Client: The target is a DUF2642 domain-containing protein from Paenibacillus, and the binder is a minibinder of 85 residues.

Target sequence: MSLWFGYGRLERKVRHLEEKVEELARGIDEVASGVVPNQELRRFLEFKVGTEIVVCTPSAAVRGVLLSVGSGVLQLRETAGARAIIPFAKVTYVQ

Starting binder sequence: SRERELRELRRALRELFRRSGGRVSVRPTRIIGDNAASEERLRQLAARLAGRSPDEAAEILLEFARDADISPPVTLEIARILAQP

Computed backbone of the complex, before any changes:
Amino acid sequence: MSLWFGYGRLERKVRHLEEKVEELARGIDEVASGVVPNQELRRFLEFKVGTEIVVCTPSAAVRGVLLSVGSGVLQLRETAGARAIIPFAKVTYVQ
Amino acid sequence: SRERELRELRRALRELFRRSGGRVSVRPTRIIGDNAASEERLRQLAARLAGRSPDEAAEILLEFARDADISPPVTLEIARILAQP
């Protein structure tokens, strides 16, 4: 009975590490999915700062002057004067 | 884990709002989400955050990020923008 004590503890340790690795893999996948499209989009938009563009998302088409390009969002000044903050992940098209 | 990421995001948001002294940009701001209902709630986000304790402001932003399906790093970036004078 007591001889199984050490084996069970090691097995739980291995299972815990496997869970942590899976959590890290999911986090990496989330970052990678956002990074690749956002890098190309970010680079294009950086040349467009200060110009009027149209950013399309599944829910809206937002026209305005591009104010800034962040690591995961962009900011536009709409013609009405309001500021629009748009996550890169929501962008489908820019013109 | 996702629970750990949310706890870390909550902590970061509380610290951000504590350092800002509760100041939130009053400029009309539209944050683009997945649907019109989410966007309406986001349009009023600065007003909802104004005058709130750091804990309350953090919870409001966590709710927003969940509803708009916005990742923790991007949520923190949005919060930093809103907390600037």

Consultant: Everything said here about structure and binding comes from computed predictions, not measurements, and real binding may differ.

Client: The starting design is the first reference. Step 1 makes one edit, E77->R in the binder's helix 4. What does E77 do, and what happens?

Consultant: Binder E77 lies against target residues G70, S71, G72 and V73, and its side chain hydrogen-bonds to S71 and to the backbone of S71 and G72. With arginine there, predicted binding is sharply reduced, and the reference stays. The model no longer settles on a reliable placement, so no new contacts can be read. The edit swaps a negative charge for a positive one, which probably costs the hydrogen bonds to this turn.

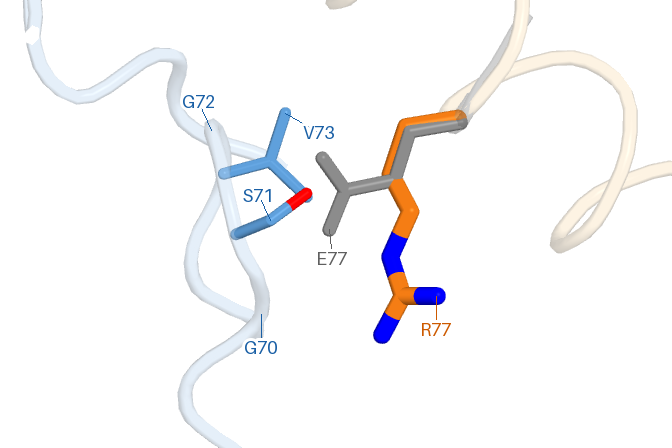
E77->R laid onto the earlier design's pose, with the old side chain gray, the new one orange and target residues G70, S71, G72 and V73 blue. Dashes in these pictures mark polar contacts in a single prediction; only those that persist from model to model count as bonds in the text.

Client: Step 2 goes back to the reference and edits strand 1: R30->H. What is at stake?

Consultant: Binder R30 forms a salt bridge with target E78, while its backbone pairs with the backbone of R83 and I85. Predicted binding is essentially unchanged, so the edit is not carried forward. H30 still hydrogen-bonds to E78 and keeps the backbone pairing. Elsewhere, V74 reaches P87 and R80 forms a salt bridge with E18, while S25 loses its hydrogen bond to R83. Histidine is also polar, which may be why it can stand in for arginine beside E78.

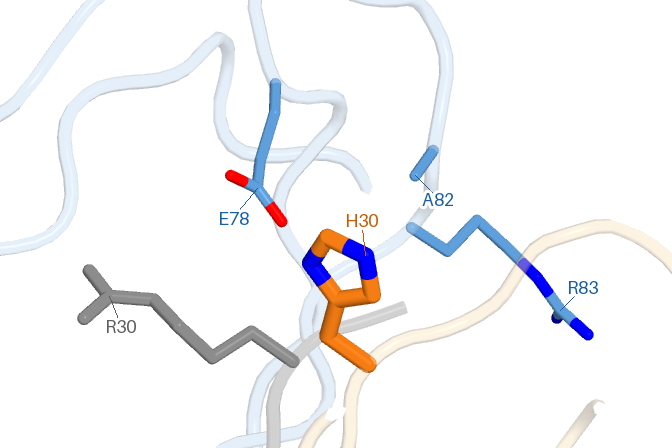
R30->H, with the old binder laid onto the new pose and target residues E78, A82 and R83.

Client: Step 3 combines three edits on the same reference: S25->R, E77->R and I78->L. What did the old residues touch?

Consultant: S25 hydrogen-bonds to target R83, E77 holds the G70 to V73 stretch, and I78 rests on V73. Predicted affinity decreases sharply, and the reference is kept. There is again no trustworthy pose to inspect. E77->R alone gives a similarly large loss, so it could account for this one; the other two edits can't be judged. S25->R does put a positive charge near the positive R83, which is unlikely to help.

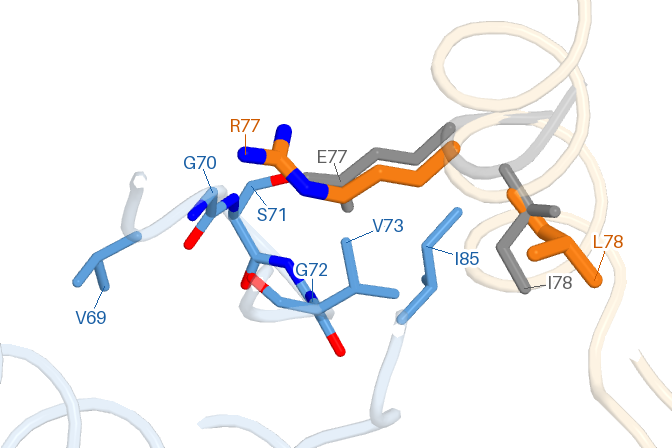
E77->R and I78->L laid onto the earlier design's pose, near target residues G70, S71, G72, V73 and I85.

Client: Step 4 is a single edit, E77->M. Methionine is about as long as glutamate but carries no charge. Is length enough?

Consultant: The glutamate offers both packing and hydrogen bonds at S71 and G72. With methionine, predicted binding is again greatly reduced, and the edit is dropped. The model gives no dependable contacts for M77. Similar size does not seem to suffice; the likely loss is the polar, charged end of the side chain.

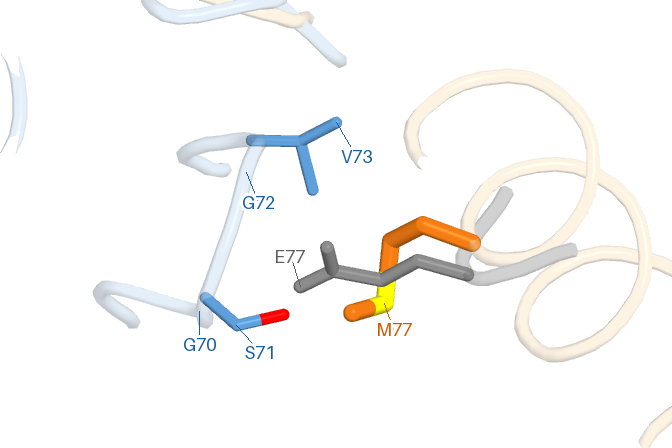
E77->M laid onto the earlier design's pose, near target residues G70, S71, G72 and V73.

Client: Step 5 edits three contact positions: R30->I, E77->W and I78->R. What do they replace?

Consultant: They replace the salt bridge to E78, the hydrogen bonds to S71 and G72, and the greasy contact with V73. The outcome is a large drop in predicted affinity, so the reference does not change. The complex cannot be placed with confidence. Each edit puts in a side chain of quite different character, and the loss may be shared among them; this step cannot divide the blame.

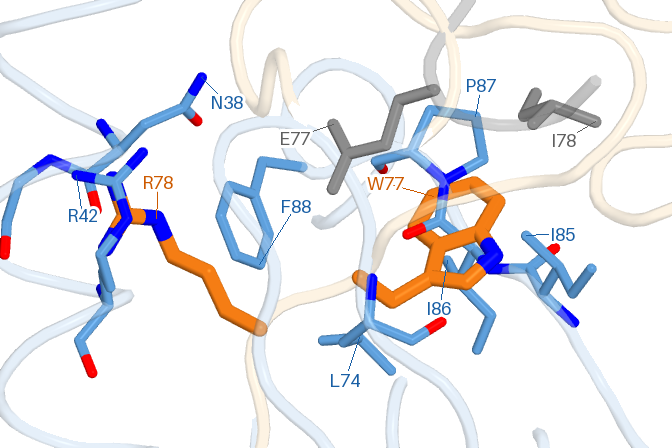
E77->W and I78->R laid onto the earlier design's pose, with target residues including L74, I85, I86 and P87.

Client: Step 6 is E77->K alone. Lysine is long and polar. Does that rescue the position?

Consultant: The comparison is with the same glutamate contacts at G70 to V73. Predicted binding is much reduced, and E77 remains in the reference. K77 has no reliable modelled position. Together with arginine and methionine, this suggests that neither length nor polarity alone is enough, and that the negative charge matters.

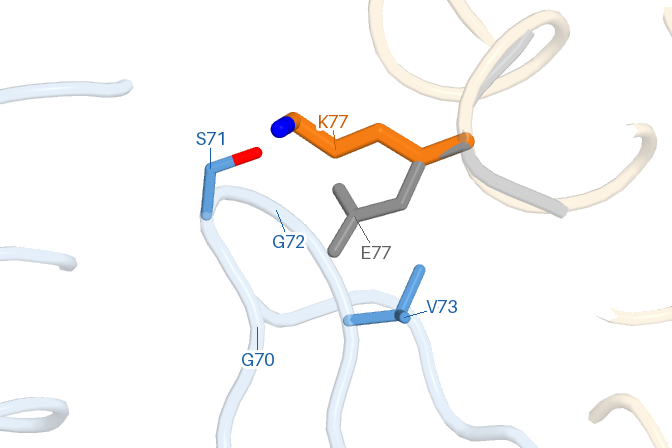
E77->K laid onto the earlier design's pose, near target residues G70, S71, G72 and V73.

Client: Step 7 leaves E77 alone and makes S1->R, E39->N and I81->Q. Which of these positions touch the target?

Consultant: S1 has no steady contact. E39 hydrogen-bonds to target S59, and I81 packs against Q75 and I85. Predicted affinity falls a long way, and none of the edits is kept. No confident arrangement emerges, so the new contacts are unknown. I81->Q puts a polar side chain where a greasy one met I85, a plausible cost, but E39->N changes a contact too and the two are not separated.

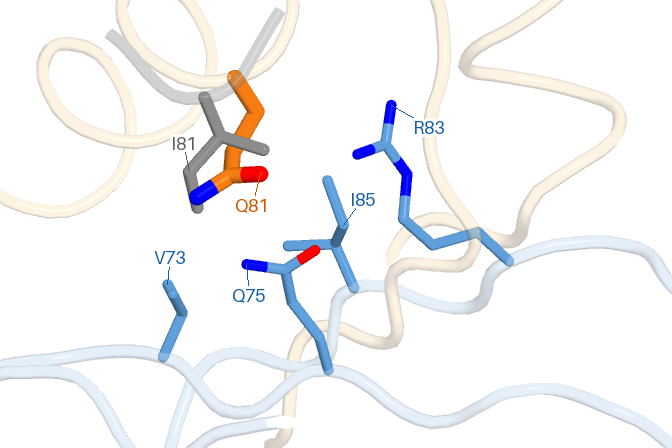
I81->Q laid onto the earlier design's pose, near target residues V73, Q75, R83 and I85.

Client: Step 8 pairs E77->S with I81->N, still on the starting design. Both new residues are small and polar. What follows?

Consultant: The old pair supplies the hydrogen bonds at S71 and G72 and the packing on Q75 and I85. Predicted binding is severely reduced, and the reference holds. The interface cannot be modelled with confidence. Serine lacks glutamate's charge and reach, and asparagine is a poor greasy partner for I85; either or both could contribute.

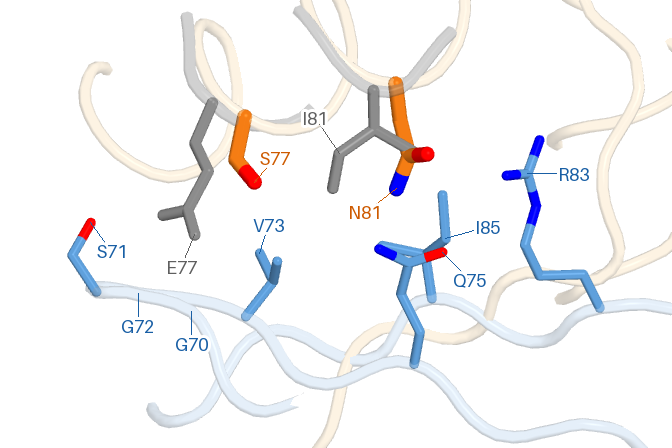
E77->S and I81->N laid onto the earlier design's pose, near target residues including S71, G72, V73, Q75 and I85.

Client: Step 9 makes E5->F in helix 1, I31->L in strand 1 and D34->E in the loop after it. What did those residues do?

Consultant: E5 has no steady contact, I31 packs on I85, and D34 forms a salt bridge with K90. Predicted binding is reduced, plainly though less drastically than in the E77 steps, and the edits are discarded. Here the pose is readable but shifted. F5 reaches target L24 and I28, and L31 covers I85 and P87. However, E34 loses K90, and G33 and E39 both lose their hydrogen bonds to S59. The added greasy contact may not repay the lost polar ones.

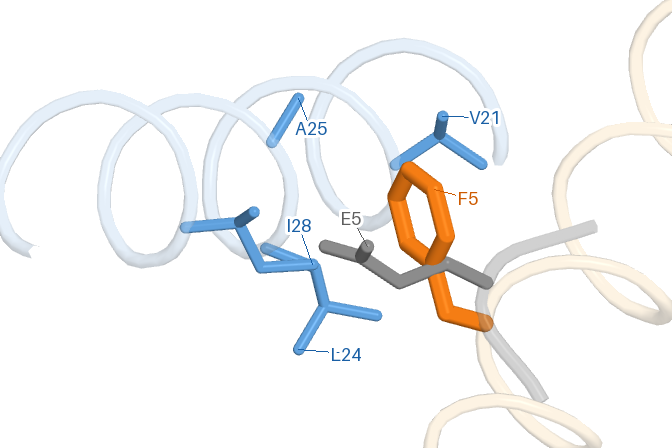
E5->F, with the old binder laid onto the new pose and target residues V21, L24, A25 and I28.

Client: Step 10 combines S1->L, N35->K and E77->R. Are the first two positions important contacts?

Consultant: Not in the reference: S1 has no steady contact and N35 only grazes S59. E77 is the substantial one. Predicted affinity decreases sharply, and the reference is unchanged. The model offers no reliable pose. Since E77->R is just as damaging alone, the charge reversal is a sufficient explanation, and the effects of L1 and K35 stay hidden.

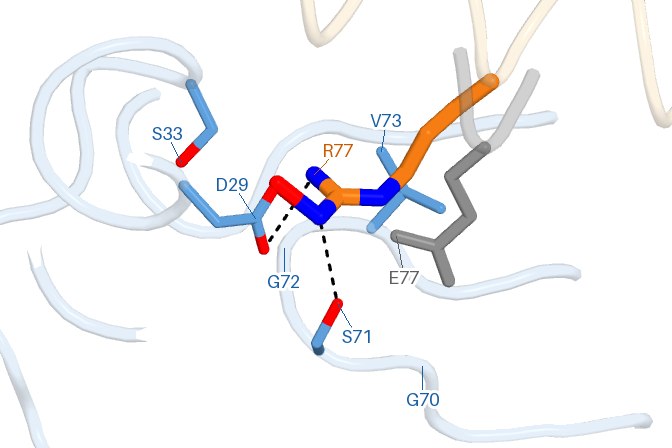
E77->R, with target residues D29, S33, G70, S71, G72 and V73.

Client: Step 11 makes L42->A in helix 2 and I70->L in the loop before helix 4. What do they start from?

Consultant: L42 has no steady target contact, and I70 makes only slight contact with P87. Predicted binding is improved, so both edits are carried forward and this design becomes the reference. A42 still touches nothing on the target. L70 lightly meets both P87 and K90, and V74 now packs on P87. A little more greasy contact around P87 may help, but the two edits are not tested apart.

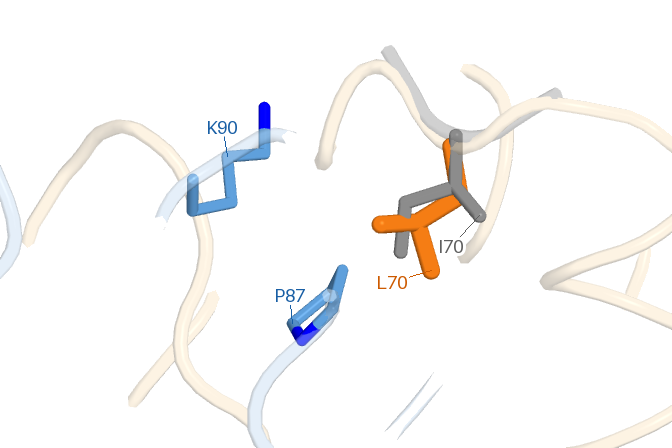
I70->L, with the old binder laid onto the new pose and target residues P87 and K90.

Client: On that new reference, step 12 makes R27->M, D69->Y and E77->A. What is being replaced?

Consultant: R27 packs on target R83 but sits near two like charges, R77 and R83. D69 is only marginally in contact with K90, and E77 has its usual role. Predicted affinity decreases, and the step 11 design remains the reference. M27 still packs on R83 and Y69 still just reaches K90, but A77 touches only V73 and the pose shifts. Alanine is too small and nonpolar to replace glutamate's hydrogen bonds, which probably matters most here, though the edits came together.

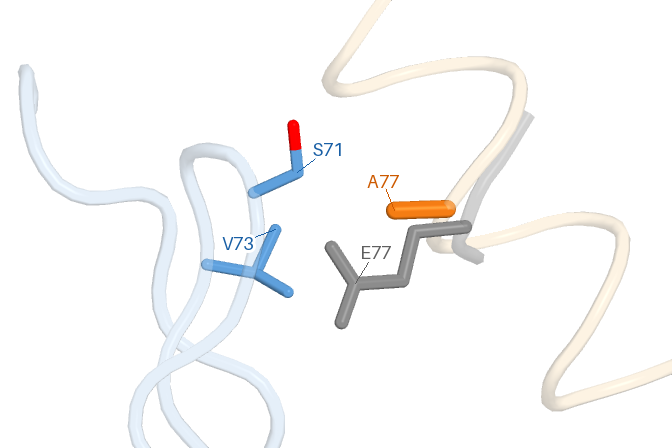
E77->A, with the old binder laid onto the new pose and target residues S71 and V73.

Client: Step 13 is a single edit in helix 2, G51->R. Does that position meet the target?

Consultant: No, G51 has no steady contact. Even so, predicted binding is improved, and R51 joins the reference. R51 doesn't touch the target either. Around the loop, D34 gives up its salt bridge with K90, packs on P58 and hydrogen-bonds through its side chain to the backbone of S59, while G33 loses its own bond to S59. These exchanges don't clearly explain the gain.

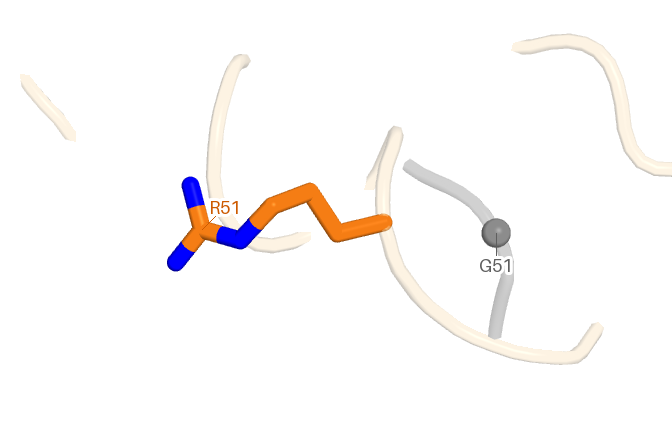
G51->R, with the old binder laid onto the new pose and no target residue close enough to be drawn.

Client: Step 14 makes S25->A and E77->D. Aspartate keeps the negative charge on a shorter side chain. Does charge settle it?

Consultant: The old S25 hydrogen-bonds to R83, and E77 spans G70 to V73. Predicted binding is sharply reduced, so the reference stays at step 13. Yet D77 keeps the hydrogen bonds to S71 and G72 and the packing on G70 and V73, losing only the packing on S71 and G72. A25 has no steady contact, and A68 loses its backbone hydrogen bond to K90. The shorter side chain may fit less well, but the listed contacts don't account for so large a drop.

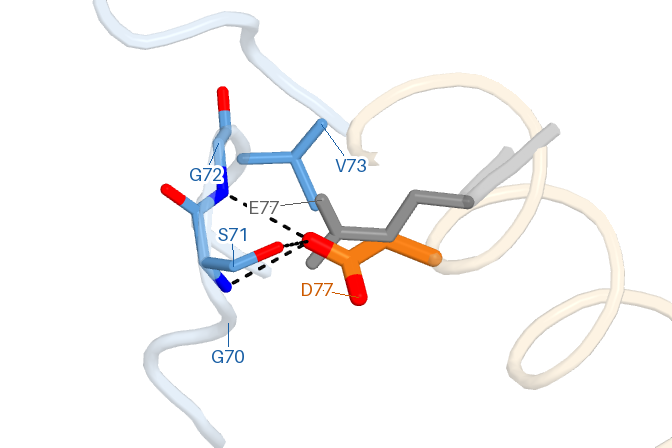
E77->D, with target residues G70, S71, G72 and V73.

Client: Step 15 makes S20->A in helix 1, I32->V in the loop after strand 1 and E56->A in helix 3. Where do they sit relative to the target?

Consultant: S20 and E56 have no steady contact. I32 packs on T57 and I86, and its backbone pairs with I85. Predicted affinity increases, and all three edits enter the reference. V32 keeps I86 and the backbone pairing but gives up T57. G33 regains its backbone hydrogen bond to S59, and D34 its salt bridge with K90, whereas S25 loses R83 and I31 loses I85. The recovered polar contacts may outweigh the losses, but no single edit can claim the gain.

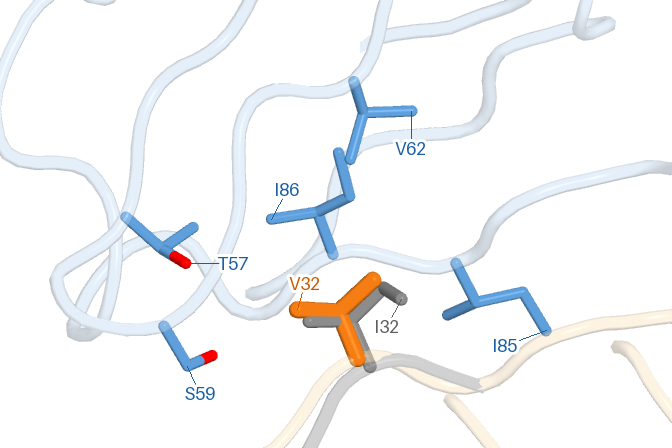
I32->V, with the old binder laid onto the new pose and target residues including T57, S59, I85 and I86.

Client: Step 16 makes R51->G, which restores the earlier glycine, along with L70->V and P73->E. What do the present residues contribute?

Consultant: R51 touches nothing on the target, L70 packs on P87, and P73 at the start of helix 4 packs on E18 and V21. Predicted binding is greatly reduced, and the step 15 design remains the reference. V70 loses P87 and only brushes K90. E73 now packs on A25 and sits near D29, a like charge, and the pose shifts. That repulsion, with the lost packing, is a plausible cause, though all three edits changed together.

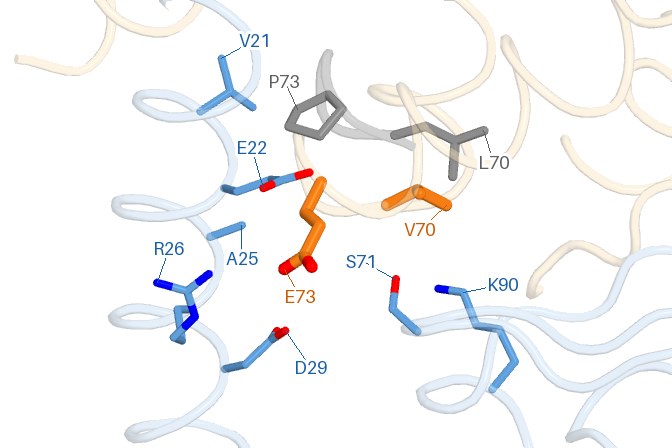
P73->E and L70->V, with target residues V21, E22, A25, D29 and K90.

Client: Which design is best overall?

Consultant: The step 15 design, whose predicted binding is far better than the starting design's. It carries L42->A, I70->L, G51->R, S20->A, I32->V and E56->A.

Final binder sequence: SRERELRELRRALRELFRRAGGRVSVRPTRIVGDNAASEERARQLAARLARRSPDAAAEILLEFARDADLSPPVTLEIARILAQP

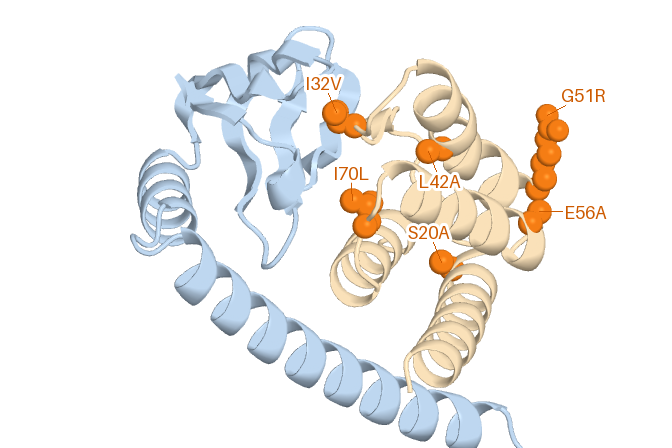
The whole final complex, with the target pale blue, the binder pale orange and the side chains that differ from the start shown as orange spheres.

Client: What does this target want from a binder?

Consultant: The predictions favor a glutamate at binder position 77 above all, facing G70 to V73 of the target. Arginine, lysine and methionine each fail there as single edits. Tryptophan, serine, alanine and aspartate also appear only in weaker designs, though always alongside other edits. Negative charge and glutamate's length both seem to matter.

Next comes the strand around position 30, whose backbone pairs with R83 and I85. Its side chain should be a polar partner for E78: arginine and histidine are predicted to do about equally well. In the following loop, G33 and D34 are worth keeping for S59 and K90. The glutamate tried at position 34 loses K90, but it was not tested alone.

Greasy side chains suit positions 32, 70, 78 and 81, near I86, P87, V73 and I85. Valine at 32 and leucine at 70 are both in the best design. Polar residues at 81 occur only in failed combinations, so caution there is reasonable but not proven. At 73, proline packs on E18 and V21; an acidic residue comes close to D29 and is best avoided, with the same doubt.

The hydrogen bond from S25 to R83 looks dispensable, since the best design lacks it. Positions away from the interface deserve attention too: G51->R alone improves predicted binding without touching the target, for reasons the contacts don't show.